The target was a restriction endonuclease from Alcaligenes xylosoxydans xylosoxydans.

Target sequence: MGGGGGGGGRGGRGGGPPPPPPPAGGGGRAPPRVEAVAQAAAAMSWQQFAATVEAGFRRDGCEVERLQGPGADFALTKDGHVAMVGAKRWKAARVGVEPLRELQAAREKRGAREAIYIALGEVSDNALQYARAEGVSLMTAPELAKLLRDLKP

Starting minibinder: SAEEREAAFRRARERLERRLRERPGDPELEEFYQRLRRGYAMYLFVNSPEDKEEFRRLLERAEQ

Folding the sequences together gives this model.
Amino acid sequence: MGGGGGGGGRGGRGGGPPPPPPPAGGGGRAPPRVEAVAQAAAAMSWQQFAATVEAGFRRDGCEVERLQGPGADFALTKDGHVAMVGAKRWKAARVGVEPLRELQAAREKRGAREAIYIALGEVSDNALQYARAEGVSLMTAPELAKLLRDLKP
Amino acid sequence: SAEEREAAFRRARERLERRLRERPGDPELEEFYQRLRRGYAMYLFVNSPEDKEEFRRLLERAEQ
């Protein structure tokens, strides 16, 4: 989460402006906690992020398998439901179709019913259309904040 | 029950997909469809009290 949003304030204090906050995903302004979690997640290494995501899903009753293939980083099993999760590009500023296509291919190869893509950045119109057409669920900052609710940013 | 929730999701999804075929590119319908898909995934795999309530609200809205 970037610091404060606007400049302006009390007038007269002319020091350099703070850096702008990163834009929040979705419509309207994200709640402060969602922004804090997204900022903390964006600051993690992949190893830290993957461990944190895995811990969240295990806390919520999933079996979690780490994957090495292209397109998917976890397979989740819970109550007979299987999902493939793509997460390694979570902090990319823009999401195109290619990582979603790779995730869909991994889902088909595994025979999994669900596909979830974790993305904090802006999702292009083509990527949104692809996700709808292929049934890929986009897990963005609000959803990620719920998964990572034990994280203290 | 889990079976009832899965059947309700399937009906809601099919209804919204039909509406999107009738009105391609409608941004409100597209956003609602994405929220329904995310809500179901959160219900299945995260299942916090907030996720259960959000998914229930999305299903009710899809009935309208």

Every structure, and every verdict on whether binding rose, fell or held steady, came from computation rather than measurement.

The first design mutated the binder's loop after helix 2, with Val46→Leu and Asn47→Leu, and was expected to hurt binding badly. Val46 had rested against the target's Leu147, while Asn47 only grazed target Lys78. The mutant could not be placed reliably, so no new contacts explained the loss.

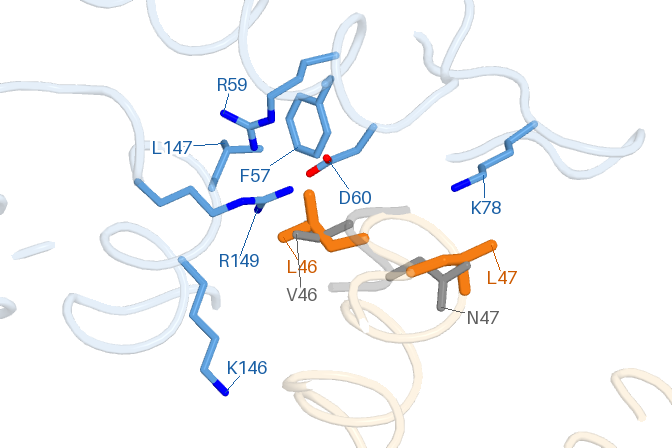
Val46→Leu and Asn47→Leu, with old side chains in gray, new ones in orange and target residues, including Lys78 and Leu147, in blue. Only one of the repeated predictions is pictured each time, with dashes for its possible hydrogen bonds; the discussion ignores those that don't recur across predictions.

Tyr40→Pro and Phe45→Trp, both in helix 2, were expected to hurt severely. Tyr40 had hardly met the target, but Phe45 filled a pocket formed by target Phe57, Cys62, Leu76, Lys78, His81, Ala83, Glu114 and Ile116. No dependable pose emerged. Proline may have disrupted the helix, or tryptophan may have overfilled the pocket.

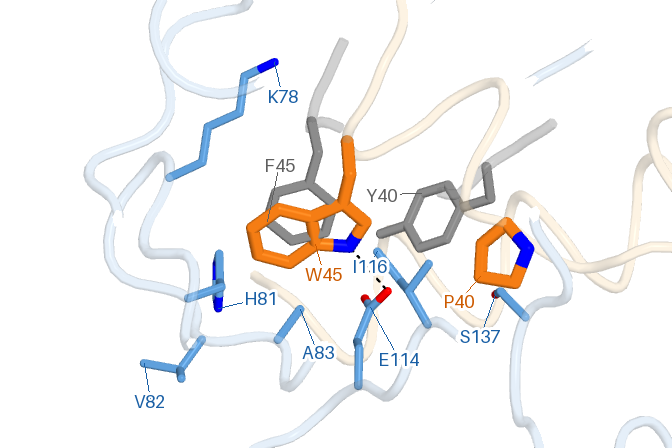
Tyr40→Pro and Phe45→Trp near target His81, Ala83, Glu114 and Ile116.

Phe32→Leu in helix 2, with Val46→Ile in the loop, was expected to hurt. Neither residue at 32 touched the target consistently. Ile46 lay against target Lys146 instead of Leu147, and the binder's Met42 lost its contact with that lysine. Valine may have fitted this spot better than a larger side chain.

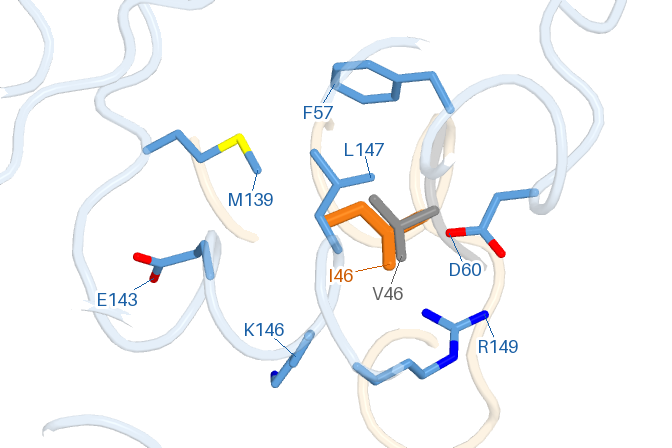
Val46→Ile beside target Lys146 and Leu147.

Helix 2 next received Ala41→Lys and Met42→Gly, which were expected to do great harm. Ala41 had sat on the target's Ile116, and Met42 along target Glu143 and Lys146. The mutant's position was uncertain, but a charge facing isoleucine and a helix-weakening glycine with no side chain were both plausible causes.

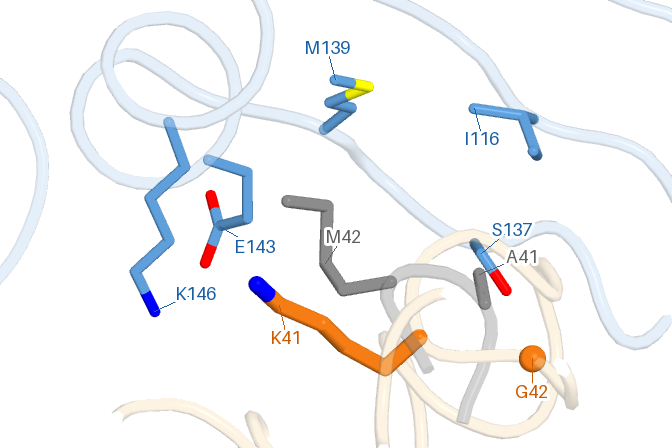
Ala41→Lys and Met42→Gly, laid onto the earlier design's pose, near target Ile116, Glu143 and Lys146.

Arg37→Lys and Leu44→Ile, also in helix 2, were expected to hurt. Arg37 had formed a salt bridge with target Glu114 and hydrogen bonds with Gly135 and Ser137, and Leu44 had leaned on target His81. No trustworthy pose was found. Lysine keeps the charge but may have lacked arginine's reach and hydrogen-bonding range. The starting binder remained the parent sequence.

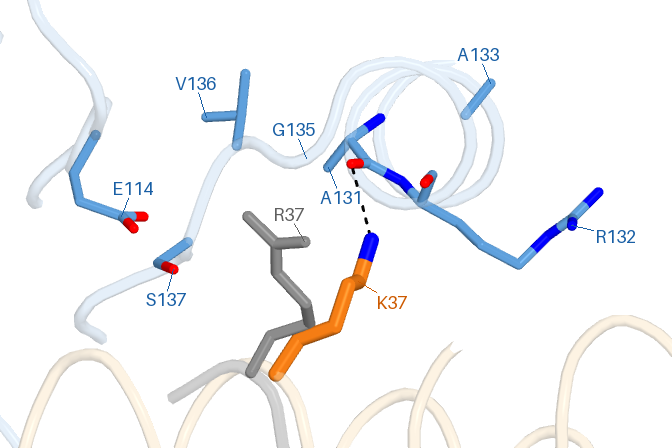
Arg37→Lys near target Glu114, Gly135 and Ser137.

Tyr33→Phe in helix 2 and Asn47→Asp in the loop were expected to help. Phe33 lay against the target's Arg132 just as tyrosine had. Asp47 now touched target Asp60 and made a backbone hydrogen bond with it, while the binder's Leu44 gained contact with target Glu114. A better-seated loop may have outweighed the pairing of two acids, though neither mutation was tested alone. This design became the parent sequence.

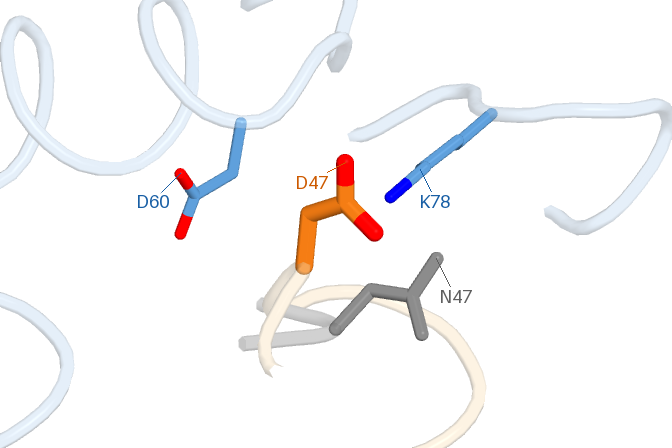
Asn47→Asp with target Asp60 and Lys78.

Glu30→Asp and Phe45→Tyr, at opposite ends of helix 2, were expected to hurt greatly. The shorter Asp30 kept the salt bridge to target Arg132 but no longer packed against it. Tyr45 stayed in the pocket yet lost target Phe57 and Lys78, suggesting that its hydroxyl suited this largely nonpolar site poorly.

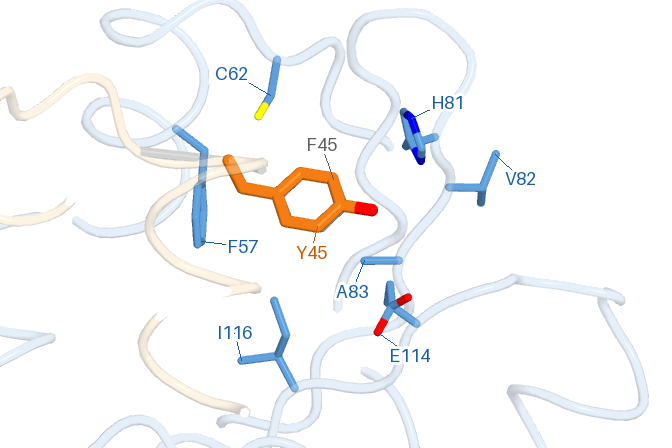
Phe45→Tyr among target Phe57, Cys62, His81 and Ile116.

Phe33→Tyr and Ala41→Val, both in helix 2, were expected to help. The restored tyrosine still met target Arg132. Val41 kept alanine's contact with target Ile116 and also reached Ser137, which the binder's Arg37 gave up while regaining its hydrogen bond to the backbone of target Gly135. A slightly larger nonpolar group may have filled spare room. Both mutations passed into the new parent sequence.

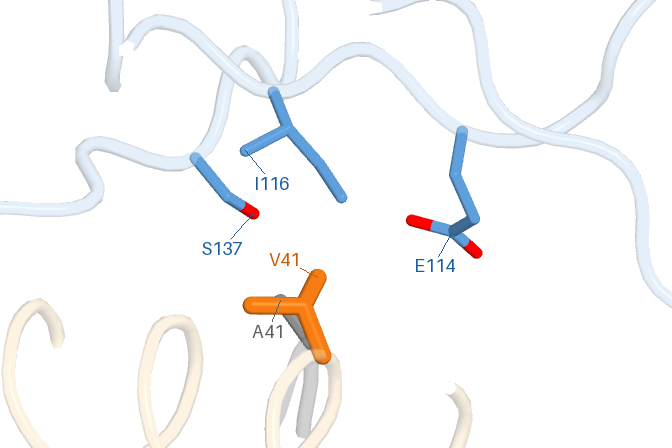
Ala41→Val beside target Ile116 and Ser137.

Glu30→Asp and Phe45→Tyr were tried again on this parent sequence, and were expected to hurt heavily. Asp30 preserved the salt bridge with target Arg132. This time Tyr45 held on to target Phe57 and Lys78 but lost His81 and Glu114, again hinting at an imperfect fit.

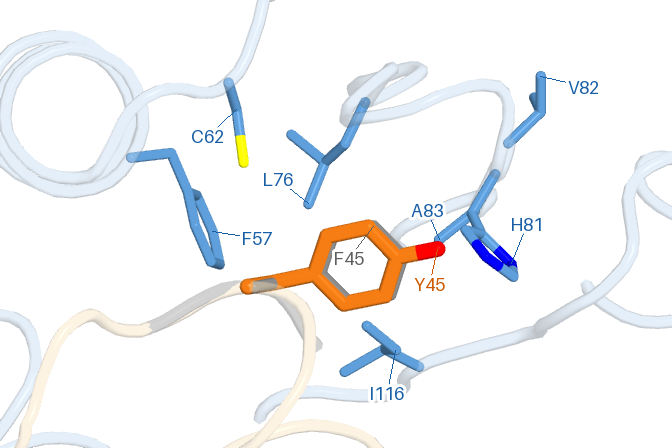
Phe45→Tyr with target Phe57, Leu76, His81 and Ile116.

Pairing Phe45→Tyr with the loop mutation Ser48→Asp was expected to hurt. Tyr45 retained all of phenylalanine's partners, and Asp48, like serine, only brushed target Lys146. The contacts did not explain the decline, although burying a hydroxyl could carry a cost even without displacing anything.

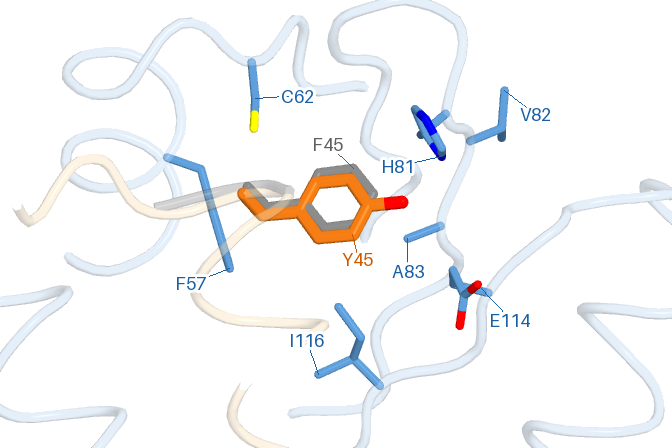
Phe45→Tyr surrounded by target Phe57, Cys62, Ala83 and Ile116.

Glu6→Gln in helix 1 and Glu30→Arg in helix 2 were expected to hurt substantially. Gln6 kept glutamate's hydrogen bond and packing with target His81. Arg30, however, lost the salt bridge to target Arg132 and merely skimmed Gln129. Turning an attractive charge pair into a repulsive one was a likely contributor.

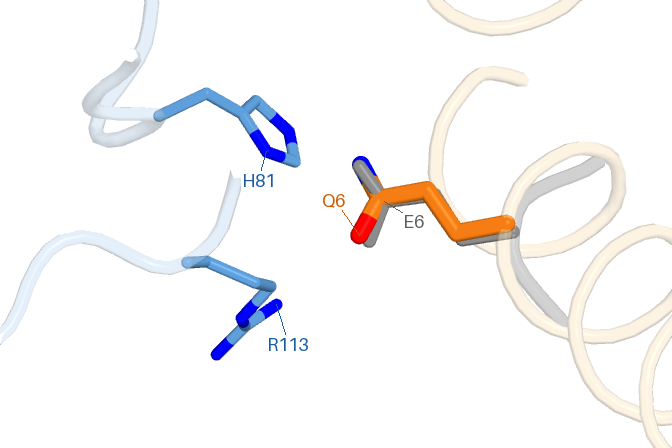
Glu6→Gln near target His81 and Arg113.

Glu6→Arg together with Phe45→Tyr was expected to hurt binding sharply. Arg6 still touched target His81 but lost the hydrogen bond, and it brought a positive charge close to target Arg113. Tyr45 lost contact with that histidine, as did the binder's Leu44. Repulsion may have compounded a poorer pocket fit.

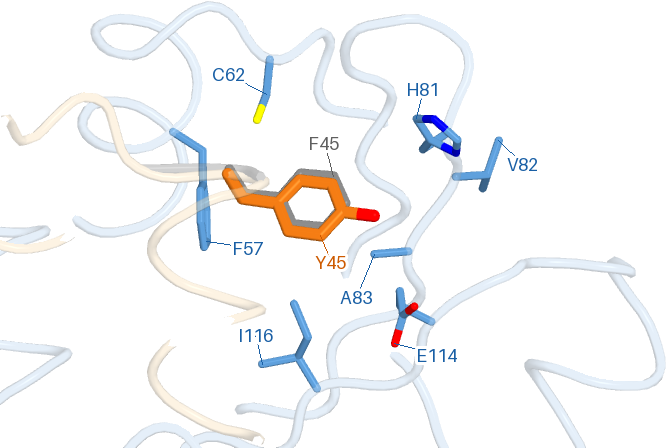
Phe45→Tyr near target Phe57, His81, Glu114 and Ile116.

Leu44→Phe, late in helix 2, and Asp47→Asn in the loop were expected to hurt. Phe44 kept target His81 but traded Glu114 for Lys78 and Asp79. Asn47 removed the like-charge pairing with target Asp60, yet lost backbone hydrogen bonds to Asp60 and Arg149. The binder's Phe45 also parted from target Phe57, so the pocket may have been filled less well.

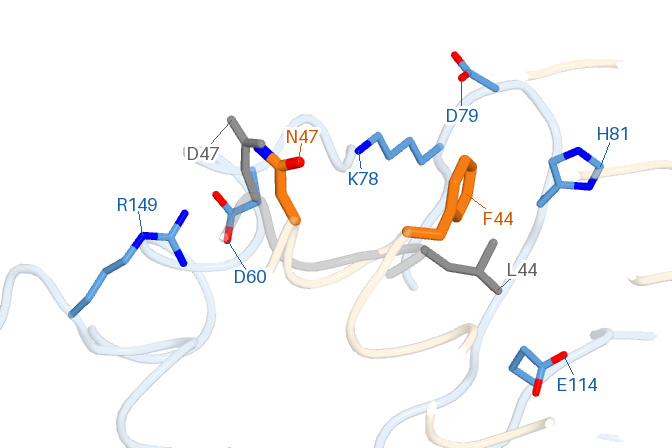
Leu44→Phe and Asp47→Asn near target Asp60, Lys78, Asp79, His81 and Arg149.

Leu20→Ile in helix 1 and Gln34→His in helix 2 were expected to help. Ile20 settled against target Arg132, which leucine had scarcely reached. Gln34 had touched only target Leu128, whereas His34 also hydrogen-bonded to its backbone and packed against Ala131 and Arg132. The binder's Glu30 regained its packing on that arginine. Closer coverage of this target helix seemed to outweigh the loss of the binder's Asp47 hydrogen bonds, and the design became the parent sequence.

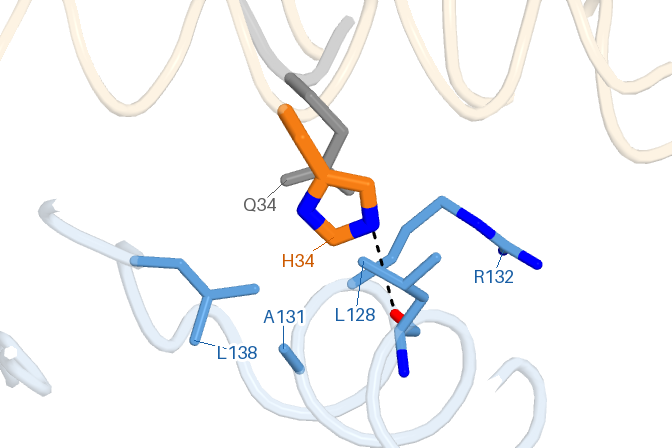
Gln34→His with target Leu128, Ala131 and Arg132.

Tyr40→His and Leu44→Lys in helix 2 were expected to hurt considerably. Position 40 remained marginal to the interface. Lys44 gained a salt bridge with target Asp79 and a backbone hydrogen bond with Lys78, but left Glu114. The binder shifted, and its Ile20 and Glu30 stopped packing on target Arg132. The new bonds apparently could not repay those losses.

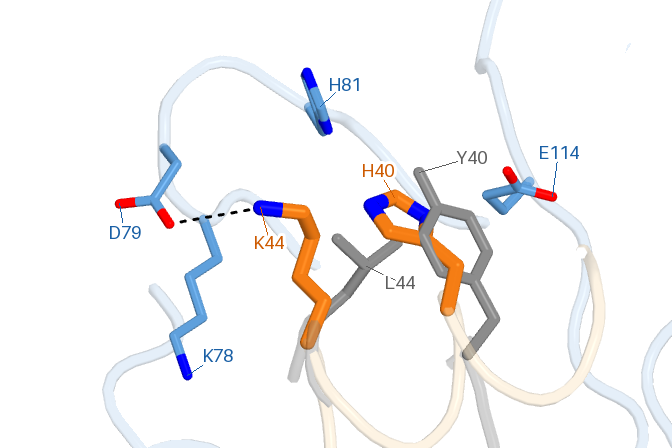
Tyr40→His and Leu44→Lys near target Lys78, Asp79, His81 and Glu114.

Asp47→Lys in the loop and Asp51→Lys in helix 3 were expected to hurt a great deal. Lys47 made backbone hydrogen bonds with target Asp60 and Arg149, which aspartate now only skirted. Position 51 swapped its salt bridge from target Lys146 to Glu143. These pairings looked reasonable locally, but the binder moved and its Ile20 and Glu30 lost hold of target Arg132, perhaps the greater cost.

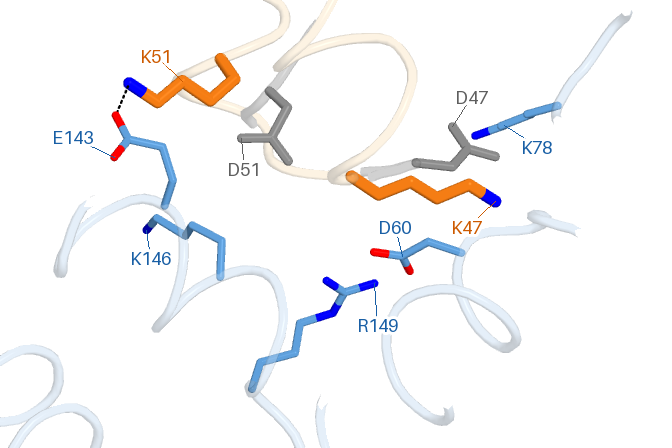
Asp47→Lys and Asp51→Lys near target Asp60, Glu143, Lys146 and Arg149.

Glu30→Met and Leu44→Thr in helix 2 were expected to hurt. Uncharged Met30 gave up the salt bridge to target Arg132 and lay on Ala133 instead. The smaller Thr44 made a backbone hydrogen bond with target Lys78 but lost leucine's packing on His81 and Glu114. In the shifted pose, the binder's Ile20 and Tyr33 also left target Arg132, suggesting a looser grip at both ends of helix 2.

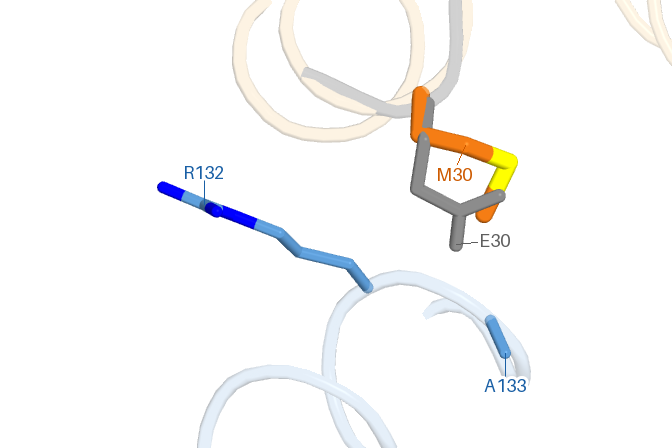
Glu30→Met near target Arg132 and Ala133, with the old binder laid onto the new pose.

The best design overall was therefore the last parent sequence, carrying Leu20→Ile, Gln34→His, Ala41→Val and Asn47→Asp. It was predicted to bind far better than the starting binder, with a confidently modelled interface.

Final minibinder: SAEEREAAFRRARERLERRIRERPGDPELEEFYHRLRRGYVMYLFVDSPEDKEEFRRLLERAEQ

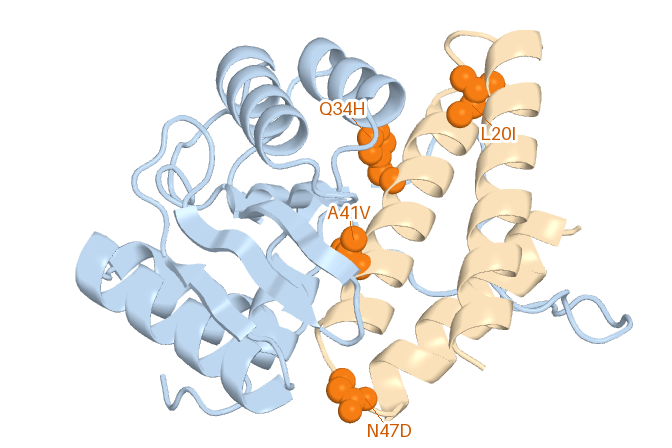
The final complex, with the target in pale blue, the binder in pale orange and side chains that differ from the start as orange spheres.

The predictions favored an interface carried mainly by the binder's helix 2, although mutations always came in pairs and individual preferences remained inferences. At one end, Phe45 filled the pocket around target Phe57, Leu76 and Ile116, flanked by the medium-sized nonpolar side chains of Val41, Met42, Leu44 and Val46. At the other, Ile20, Glu30, His34 and an aromatic ring at 33 gathered around target Arg132, with position 30 best served by a long acidic side chain.

The favored charges complemented the target: binder Glu6 with Arg113, Arg37 with Glu114, Arg38 with Glu143 and Asp51 with Lys146. Asp47 was also retained, though its contacts varied too much to give a clear reason. The predictions argued against tyrosine or tryptophan at 45, positive charge at 6, 30, 41, 44, 47 or 51, proline or glycine within helix 2, and new salt bridges that came at the price of the packing around target Arg132.